# A nanobody against a Pontibacterium RRM domain

The starting design was a 123-residue nanobody set against one face and the C-terminal tail of an RRM domain-containing protein from Pontibacterium, whose sequence here may cover just one domain. All structures and binding effects described below were computed, and none was measured.

Target sequence: MEKIQMIIAINNLPSDTSIHDVCELFFSDNRIENISFSEEGNAERVIAWIRFNQMSRVELNRNVGRLNQHFHKQRRLEAYAPLFFN

Starting nanobody: QVQLVESGGGLVQAGGSLRLSCAASGRTSSIVEVGWFRQAPGKERESVAAIEISKGYTHYADSVKGRFTISRDNSKNTVYLQMNSLKPEDTAVYYCAAALLVDGDTGELIVYWGQGTQVTVSS

The two are predicted to dock like this:
Amino acid sequence: MEKIQMIIAINNLPSDTSIHDVCELFFSDNRIENISFSEEGNAERVIAWIRFNQMSRVELNRNVGRLNQHFHKQRRLEAYAPLFFN
Amino acid sequence: QVQLVESGGGLVQAGGSLRLSCAASGRTSSIVEVGWFRQAPGKERESVAAIEISKGYTHYADSVKGRFTISRDNSKNTVYLQMNSLKPEDTAVYYCAAALLVDGDTGELIVYWGQGTQVTVSS
């Protein structure tokens, strides 16, 4: 049975977003395990997928609430917690 | 409290198409994400595609990107997997899964699974 992972997806990031930029959005939280990017149909923006270790679902959802609709580099971010991710 | 019924599986030749359906019934208002998984004989179950219910965000396994499309019809509580350009390696039992938020204060989730539907792609 697949376990539900602690992942946040952030949409509408600038296409030049770096791993460092994403880490700063989480105040360089040392529980970040992995960051990956996808461009899913728009070359001018990227989606960041952040996997956390040892973060509770409550805290993960608090981060989603903070980042969703957050104004970042002249863009309104869209954040959610995908549950069924490889 | 939620039941999931998959349909649409079957035998198809390589290059063909199938559309799987996952119909949810019961207390469906707490479903936050629906996903399709597959398991081939001798392999571990893997995520294929998923859709987040409130905003409709989707994500796909690399092996199916560009060929499979997940979509929904919330008025019927049904999620679809359109599978195009099928290959023999897509042969598997396909399962629908729904994640439900059971406690908004803690973020606690439970997952319901369907019984699975066989997809067989002949060469």

Residues are numbered sequentially along each chain, without an antibody numbering scheme. The target's Phe84 lay among binder residues Glu33, Phe37, Ala50, Ala97, Ala99 and Val111, and Glu33 also hydrogen-bonded to the tail's backbone. In CDR2, Glu52 and Tyr57 rested against the target's Tyr80, while His59 met its Trp49 and Phe85. Framework Lys65 formed a salt bridge with the target's Glu40.

Each mutant was built from, and compared with, the best design so far, called the template.

## CDR2 and the floor of CDR1

The first mutant had phenylalanine in place of the binder's Lys55, and predicted affinity decreased. The lysine had made no lasting contact with the target, and the mutant could not be placed reliably. No lost contact accounted for this, and the starting design remained the template.

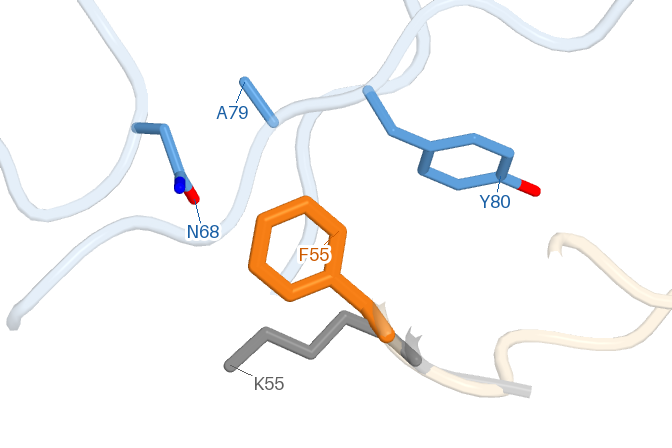
Phenylalanine in place of Lys55 near target Asn68, Ala79 and Tyr80, with the old side chain gray, the new one orange and target residues blue. Each close-up shows one of several predicted models, with close polar atoms joined by dashes; the text counts only contacts that most of the models share.

With aspartate in place of Gly35 in CDR1, the modelled interface improved greatly. Glycine had only grazed the target's Phe84, whereas aspartate lay firmly against it. CDR2 gained hydrogen bonds, from Tyr57 to the target's Asn68 and from His59 and the Thr58 backbone to its Tyr80. Meanwhile, binder Glu33 lost its hold on Phe84, and binder Ser47 its backbone bond to the target's Asn86. A carboxylate is an unusual partner for an aromatic ring, so the benefit may have come from this wider resettling. The mutant became the template.

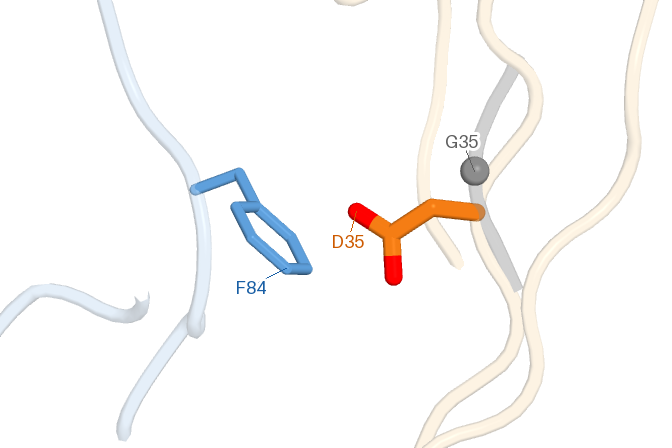
Aspartate in place of Gly35, beside target Phe84.

## CDR3 at the target's helix

Glutamate in place of the binder's Gly107 sent computed binding sharply down. Glycine had lightly brushed Arg57 and Val58 on the target's helix, and the mutant had no dependable pose. Although a nearby arginine might seem to invite an acid, this spot may have lacked room for a side chain, or the loop may have needed glycine's flexibility.

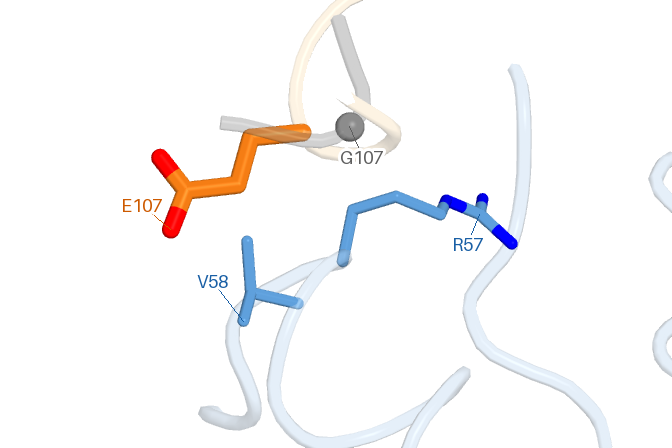
Glutamate in place of Gly107, overlaid on the template's pose beside target Arg57 and Val58.

## CDR2 and CDR1 along the target's strand and tail

Phenylalanine in place of Lys55, now on the Asp35 template, was predicted to impair binding severely. In this template the lysine lay against the target's Asn68, so the swap removed a side chain that had acquired a partner. The mutant's placement was too uncertain to show whether the ring found one.

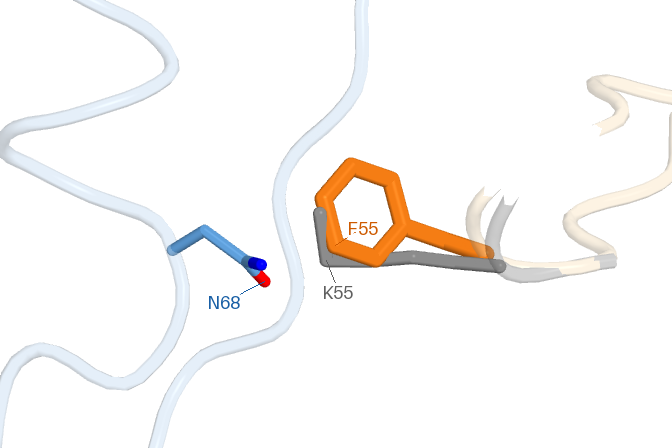
Phenylalanine in place of Lys55, overlaid on the template's pose beside target Asn68.

When arginine stood in place of the binder's Tyr57, predicted affinity fell steeply. Tyrosine had hydrogen-bonded to the target's Asn68 while lying against its Glu78 and Tyr80. Arginine could in principle have paired with that glutamate, but no trustworthy pose emerged, suggesting that charge was a poor substitute for a ring with a polar tip.

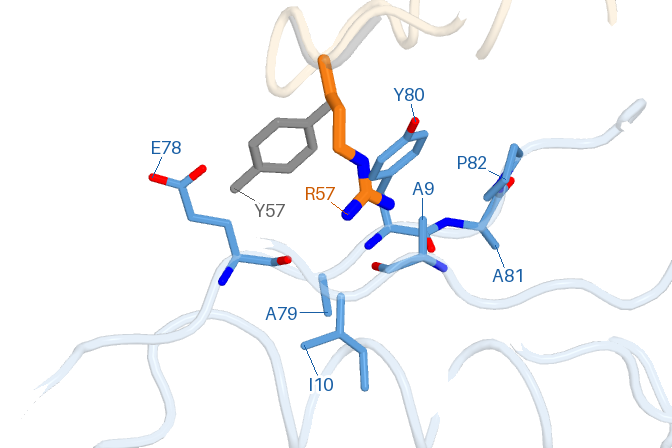
Arginine in place of Tyr57, overlaid on the template's pose near target Glu78, Ala79 and Tyr80.

Asparagine in place of the binder's Asp35 made the modelled interface deteriorate markedly. It still sat against the target's Phe84, and binder Ser47 even recovered its backbone bond to the target's Asn86, so the contacts did not explain the loss. Since the side chains are nearly the same shape, aspartate's charge or hydrogen-bonding pattern probably mattered beyond simply filling space.

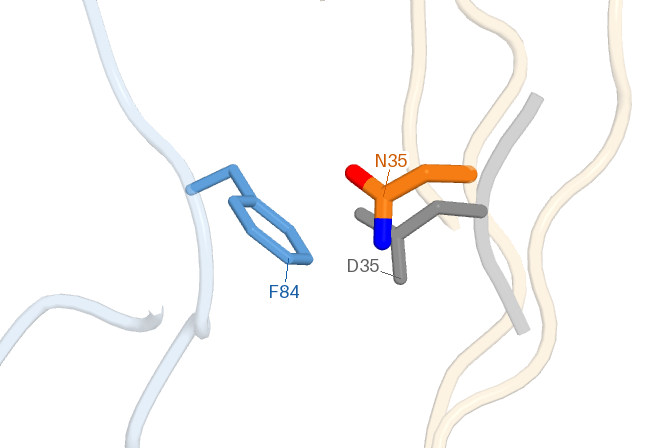
Asparagine in place of Asp35, beside target Phe84.

With asparagine in place of the binder's Tyr57, computed binding dropped a long way. No reliable pose replaced the one in which tyrosine had spanned the target's Asn68, Glu78 and Tyr80. Asparagine can hydrogen-bond but is short and, like arginine, lacks an aromatic ring, which pointed to the ring's shape and reach as important.

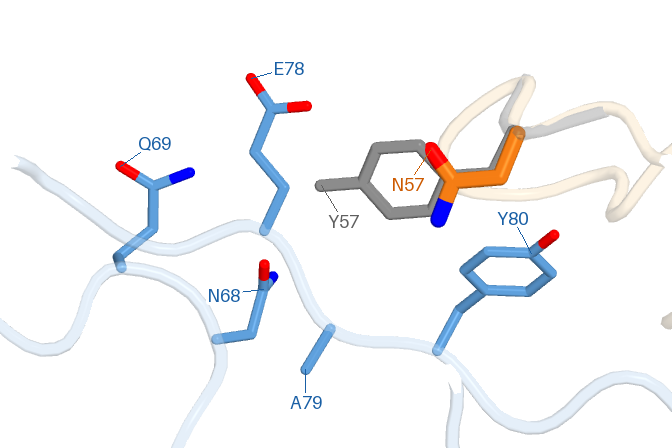
Asparagine in place of Tyr57, overlaid on the template's pose near target Asn68, Glu78 and Tyr80.

## The loop edges and the CDR2 backbone

One mutant combined phenylalanine in place of Lys55 with glutamate in place of Gly107, and predicted affinity decreased greatly. The lysine had rested on the target's Asn68 and the glycine had skimmed its helix, but the mutant's position was unresolved. Each swap had been damaging alone on this template, and neither rescued the other.

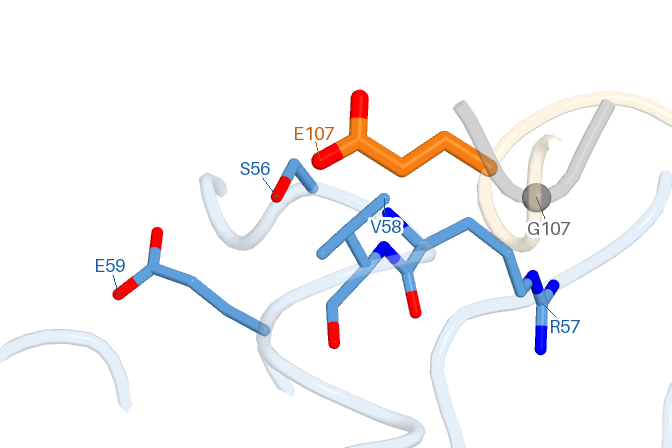
Glutamate in place of Gly107, overlaid on the template's pose near target Ser56, Arg57, Val58 and Glu59.

Glycine in place of Asp105 in CDR3 was predicted to impair binding heavily. The aspartate had made only glancing contact with the target's Val58, too little to explain why the mutant lacked a dependable pose. It may instead have supported the loop's shape, which a flexible glycine could loosen.

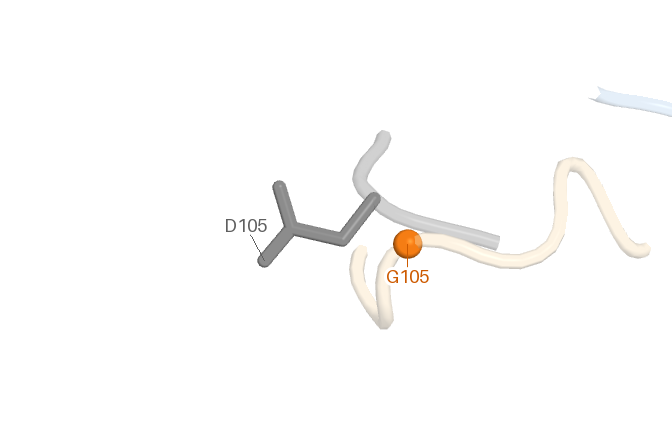
Glycine in place of Asp105, overlaid on the template's pose, with no target residue near enough to draw.

Serine in place of the binder's Thr58 raised computed binding. The hydrogen bond to the target's Tyr80 survived, as it came from the binder's backbone, and Leu109 in CDR3 gained contact with the target's Arg57. Removing threonine's methyl group may have let the nanobody settle a little differently. This mutant, carrying Asp35 and Ser58, became the template.

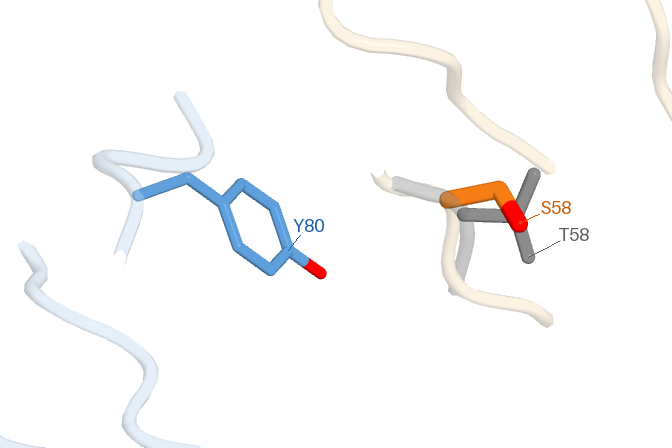
Serine in place of Thr58, beside target Tyr80.

## CDR1 at the tail and CDR3 at the helix

The swap to threonine in place of the binder's Glu33 caused a large fall in predicted affinity. Glutamate had lain against the target's Leu83 and hydrogen-bonded to its backbone. The mutant could not be positioned with confidence, plausibly because a short, branched side chain could not reach that backbone.

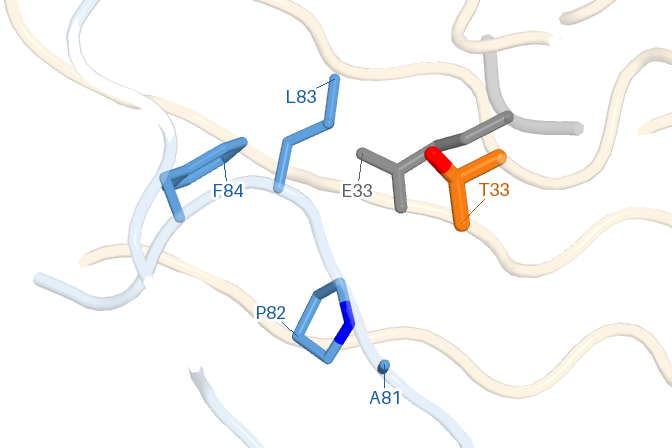
Threonine in place of Glu33, near target Ala81, Pro82, Leu83 and Phe84.

With arginine in place of the binder's Thr106, the modelled interface deteriorated. Threonine had lightly touched the target's Arg57 and Val58, while arginine kept only the faint contact with Val58. The longer side chain gained nothing, and may have suited the loop less well than compact, neutral threonine.

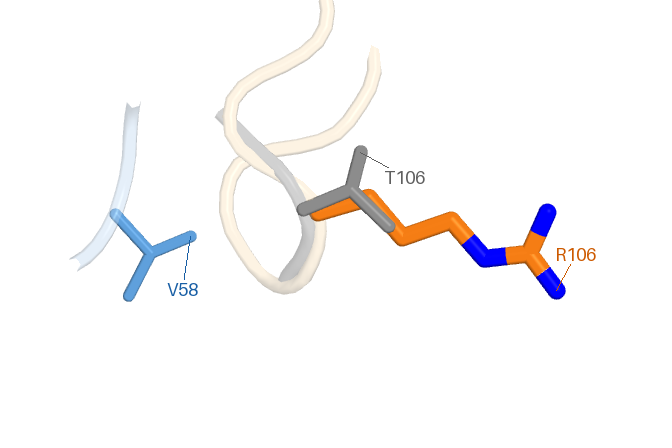
Arginine in place of Thr106, beside target Val58.

## CDR2 and CDR3 together

Phenylalanine in place of Lys55 and glutamate in place of Gly107 were paired again on the Ser58 template, and computed binding went far down. Here the lysine only grazed the target's Asn68, and the glycine its Arg57 and Val58. Again no reliable pose was found, so Ser58 had not made this pair tolerable.

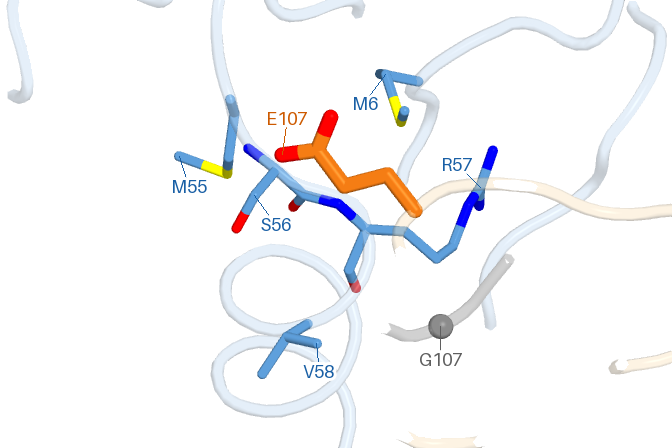
Glutamate in place of Gly107, overlaid on the template's pose near target Met6, Arg57 and Val58.

Phenylalanine in place of Lys55, together with isoleucine in place of Ala98 in CDR3, was predicted to improve binding. Lysine's faint contact with the target's Asn68 gave way to a ring lying against its Gln69. Binder position 98 had no persistent target contact before or after, so any effect of isoleucine was presumably indirect. Neither swap was tried alone on this template, and neither could take sole credit. Both were carried into the new template.

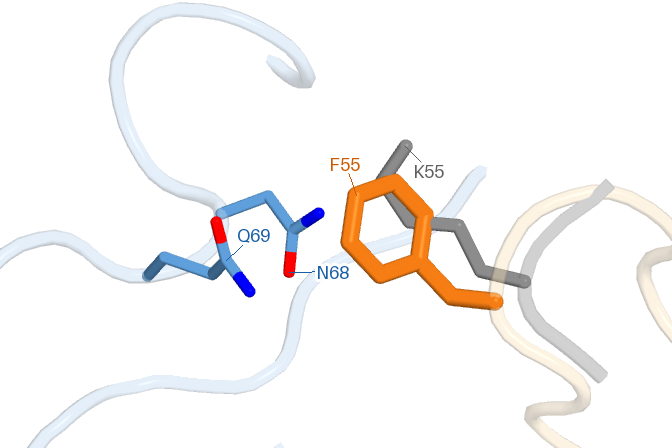
Phenylalanine in place of Lys55, beside target Asn68 and Gln69.

Glutamate in place of the binder's His59, with tyrosine in place of Gly107, lowered predicted affinity drastically. Histidine had lain against the target's Trp49 and Pro82 and hydrogen-bonded to its Tyr80 and the backbone of its Phe84, while glycine had just skimmed the helix. The mutant had no credible pose. Losing histidine's network or crowding the helix could each have been responsible.

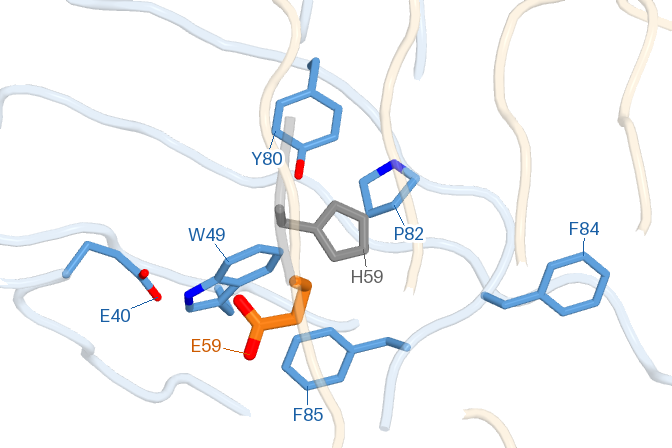
Glutamate in place of His59, near target Glu40, Trp49, Tyr80, Pro82 and Phe84.

## CDR3 beside the helix

Computed binding went down with alanine in place of Thr106 and serine in place of Gly107. Serine kept glycine's light contacts with the target's Arg57 and Val58, but alanine brushed only Val58. Even small side chains did not match the original pair, though the cost could not be assigned to either swap.

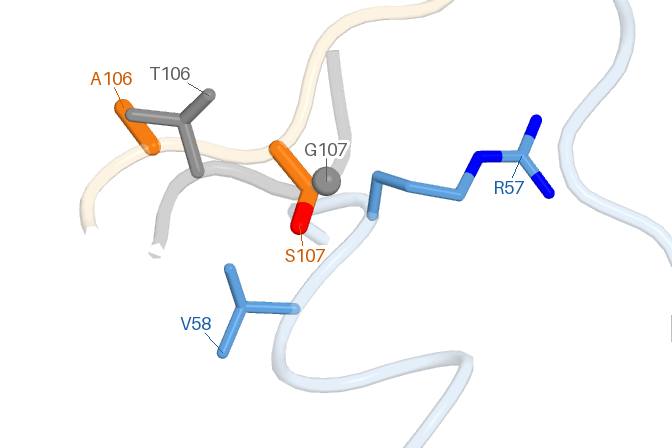
Alanine in place of Thr106 and serine in place of Gly107, beside target Arg57 and Val58.

Aspartate in place of Thr106 made the modelled interface deteriorate severely. The nanobody shifted, leaving this residue grazing the target's Ser56 instead of Arg57 and Val58. Binder Glu33 traded its bond to the target's Leu83 backbone for a salt bridge with Arg57, binder Asp35 moved from the target's Phe84 to Leu83, and binder Phe37 left the target's Glu2. Binder Glu52 gained a hydrogen bond to the target's Asn61, but the new polar contacts apparently did not repay the disturbed grip on the tail.

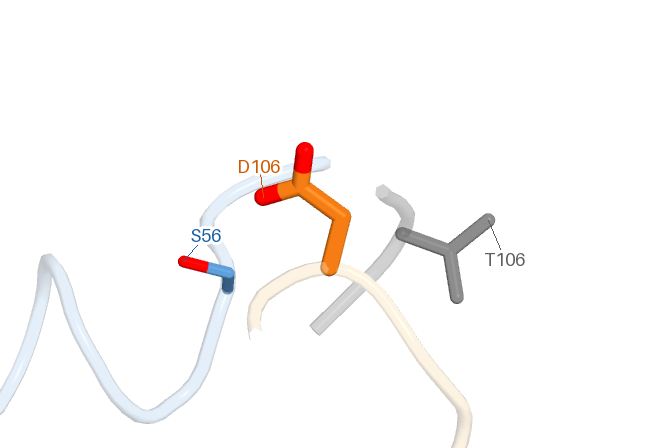
Aspartate in place of Thr106 beside target Ser56, with the old binder overlaid on the new pose.

## What this target wants from a binder

The best design carried Asp35, Phe55, Ser58 and Ile98. Its interface was modelled with confidence, and its predicted binding was far better than that of the start.

Final nanobody: QVQLVESGGGLVQAGGSLRLSCAASGRTSSIVEVDWFRQAPGKERESVAAIEISFGYSHYADSVKGRFTISRDNSKNTVYLQMNSLKPEDTAVYYCAIALLVDGDTGELIVYWGQGTQVTVSS

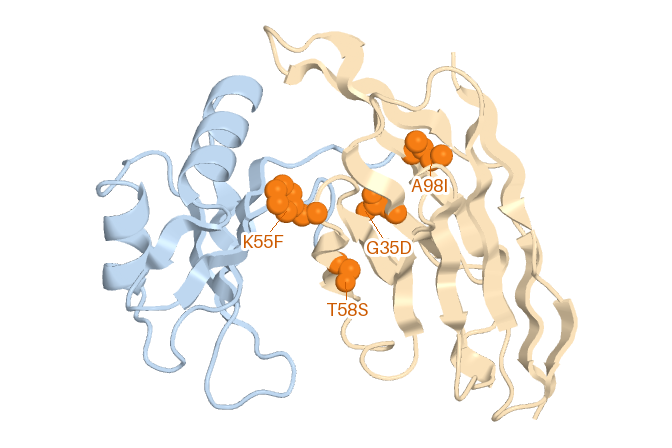
The final complex, with the target pale blue, the binder pale orange and side chains that differ from the start as orange spheres.

At the target's tail, the predictions favored binder Glu33, long enough to reach the Leu83 backbone, and Asp35 against Phe84, where neither glycine nor asparagine did as well. Along the target's strand, they favored aromatic Tyr57 over Glu78 and Tyr80, with a hydrogen bond to Asn68, and a small serine at binder position 58. Binder His59 linked strand and tail, although it was changed only in a double swap. Binder Phe55 was favored only in the company of Ser58 and Ile98.

Other binder residues supported the interface but were never varied: Phe37 on the target's Glu2 and Phe84, Glu52 on Tyr80, Lys65 paired with Glu40, Leu109 and Val111 on Ile4, and Trp113 on Glu2.

Beside the target's helix, the predictions favored leaving the binder's Asp105, Thr106 and Gly107 intact, however light their contacts. They argued against adding charge at binder position 106 or 107, shortening Glu33, or giving up the ring of Tyr57.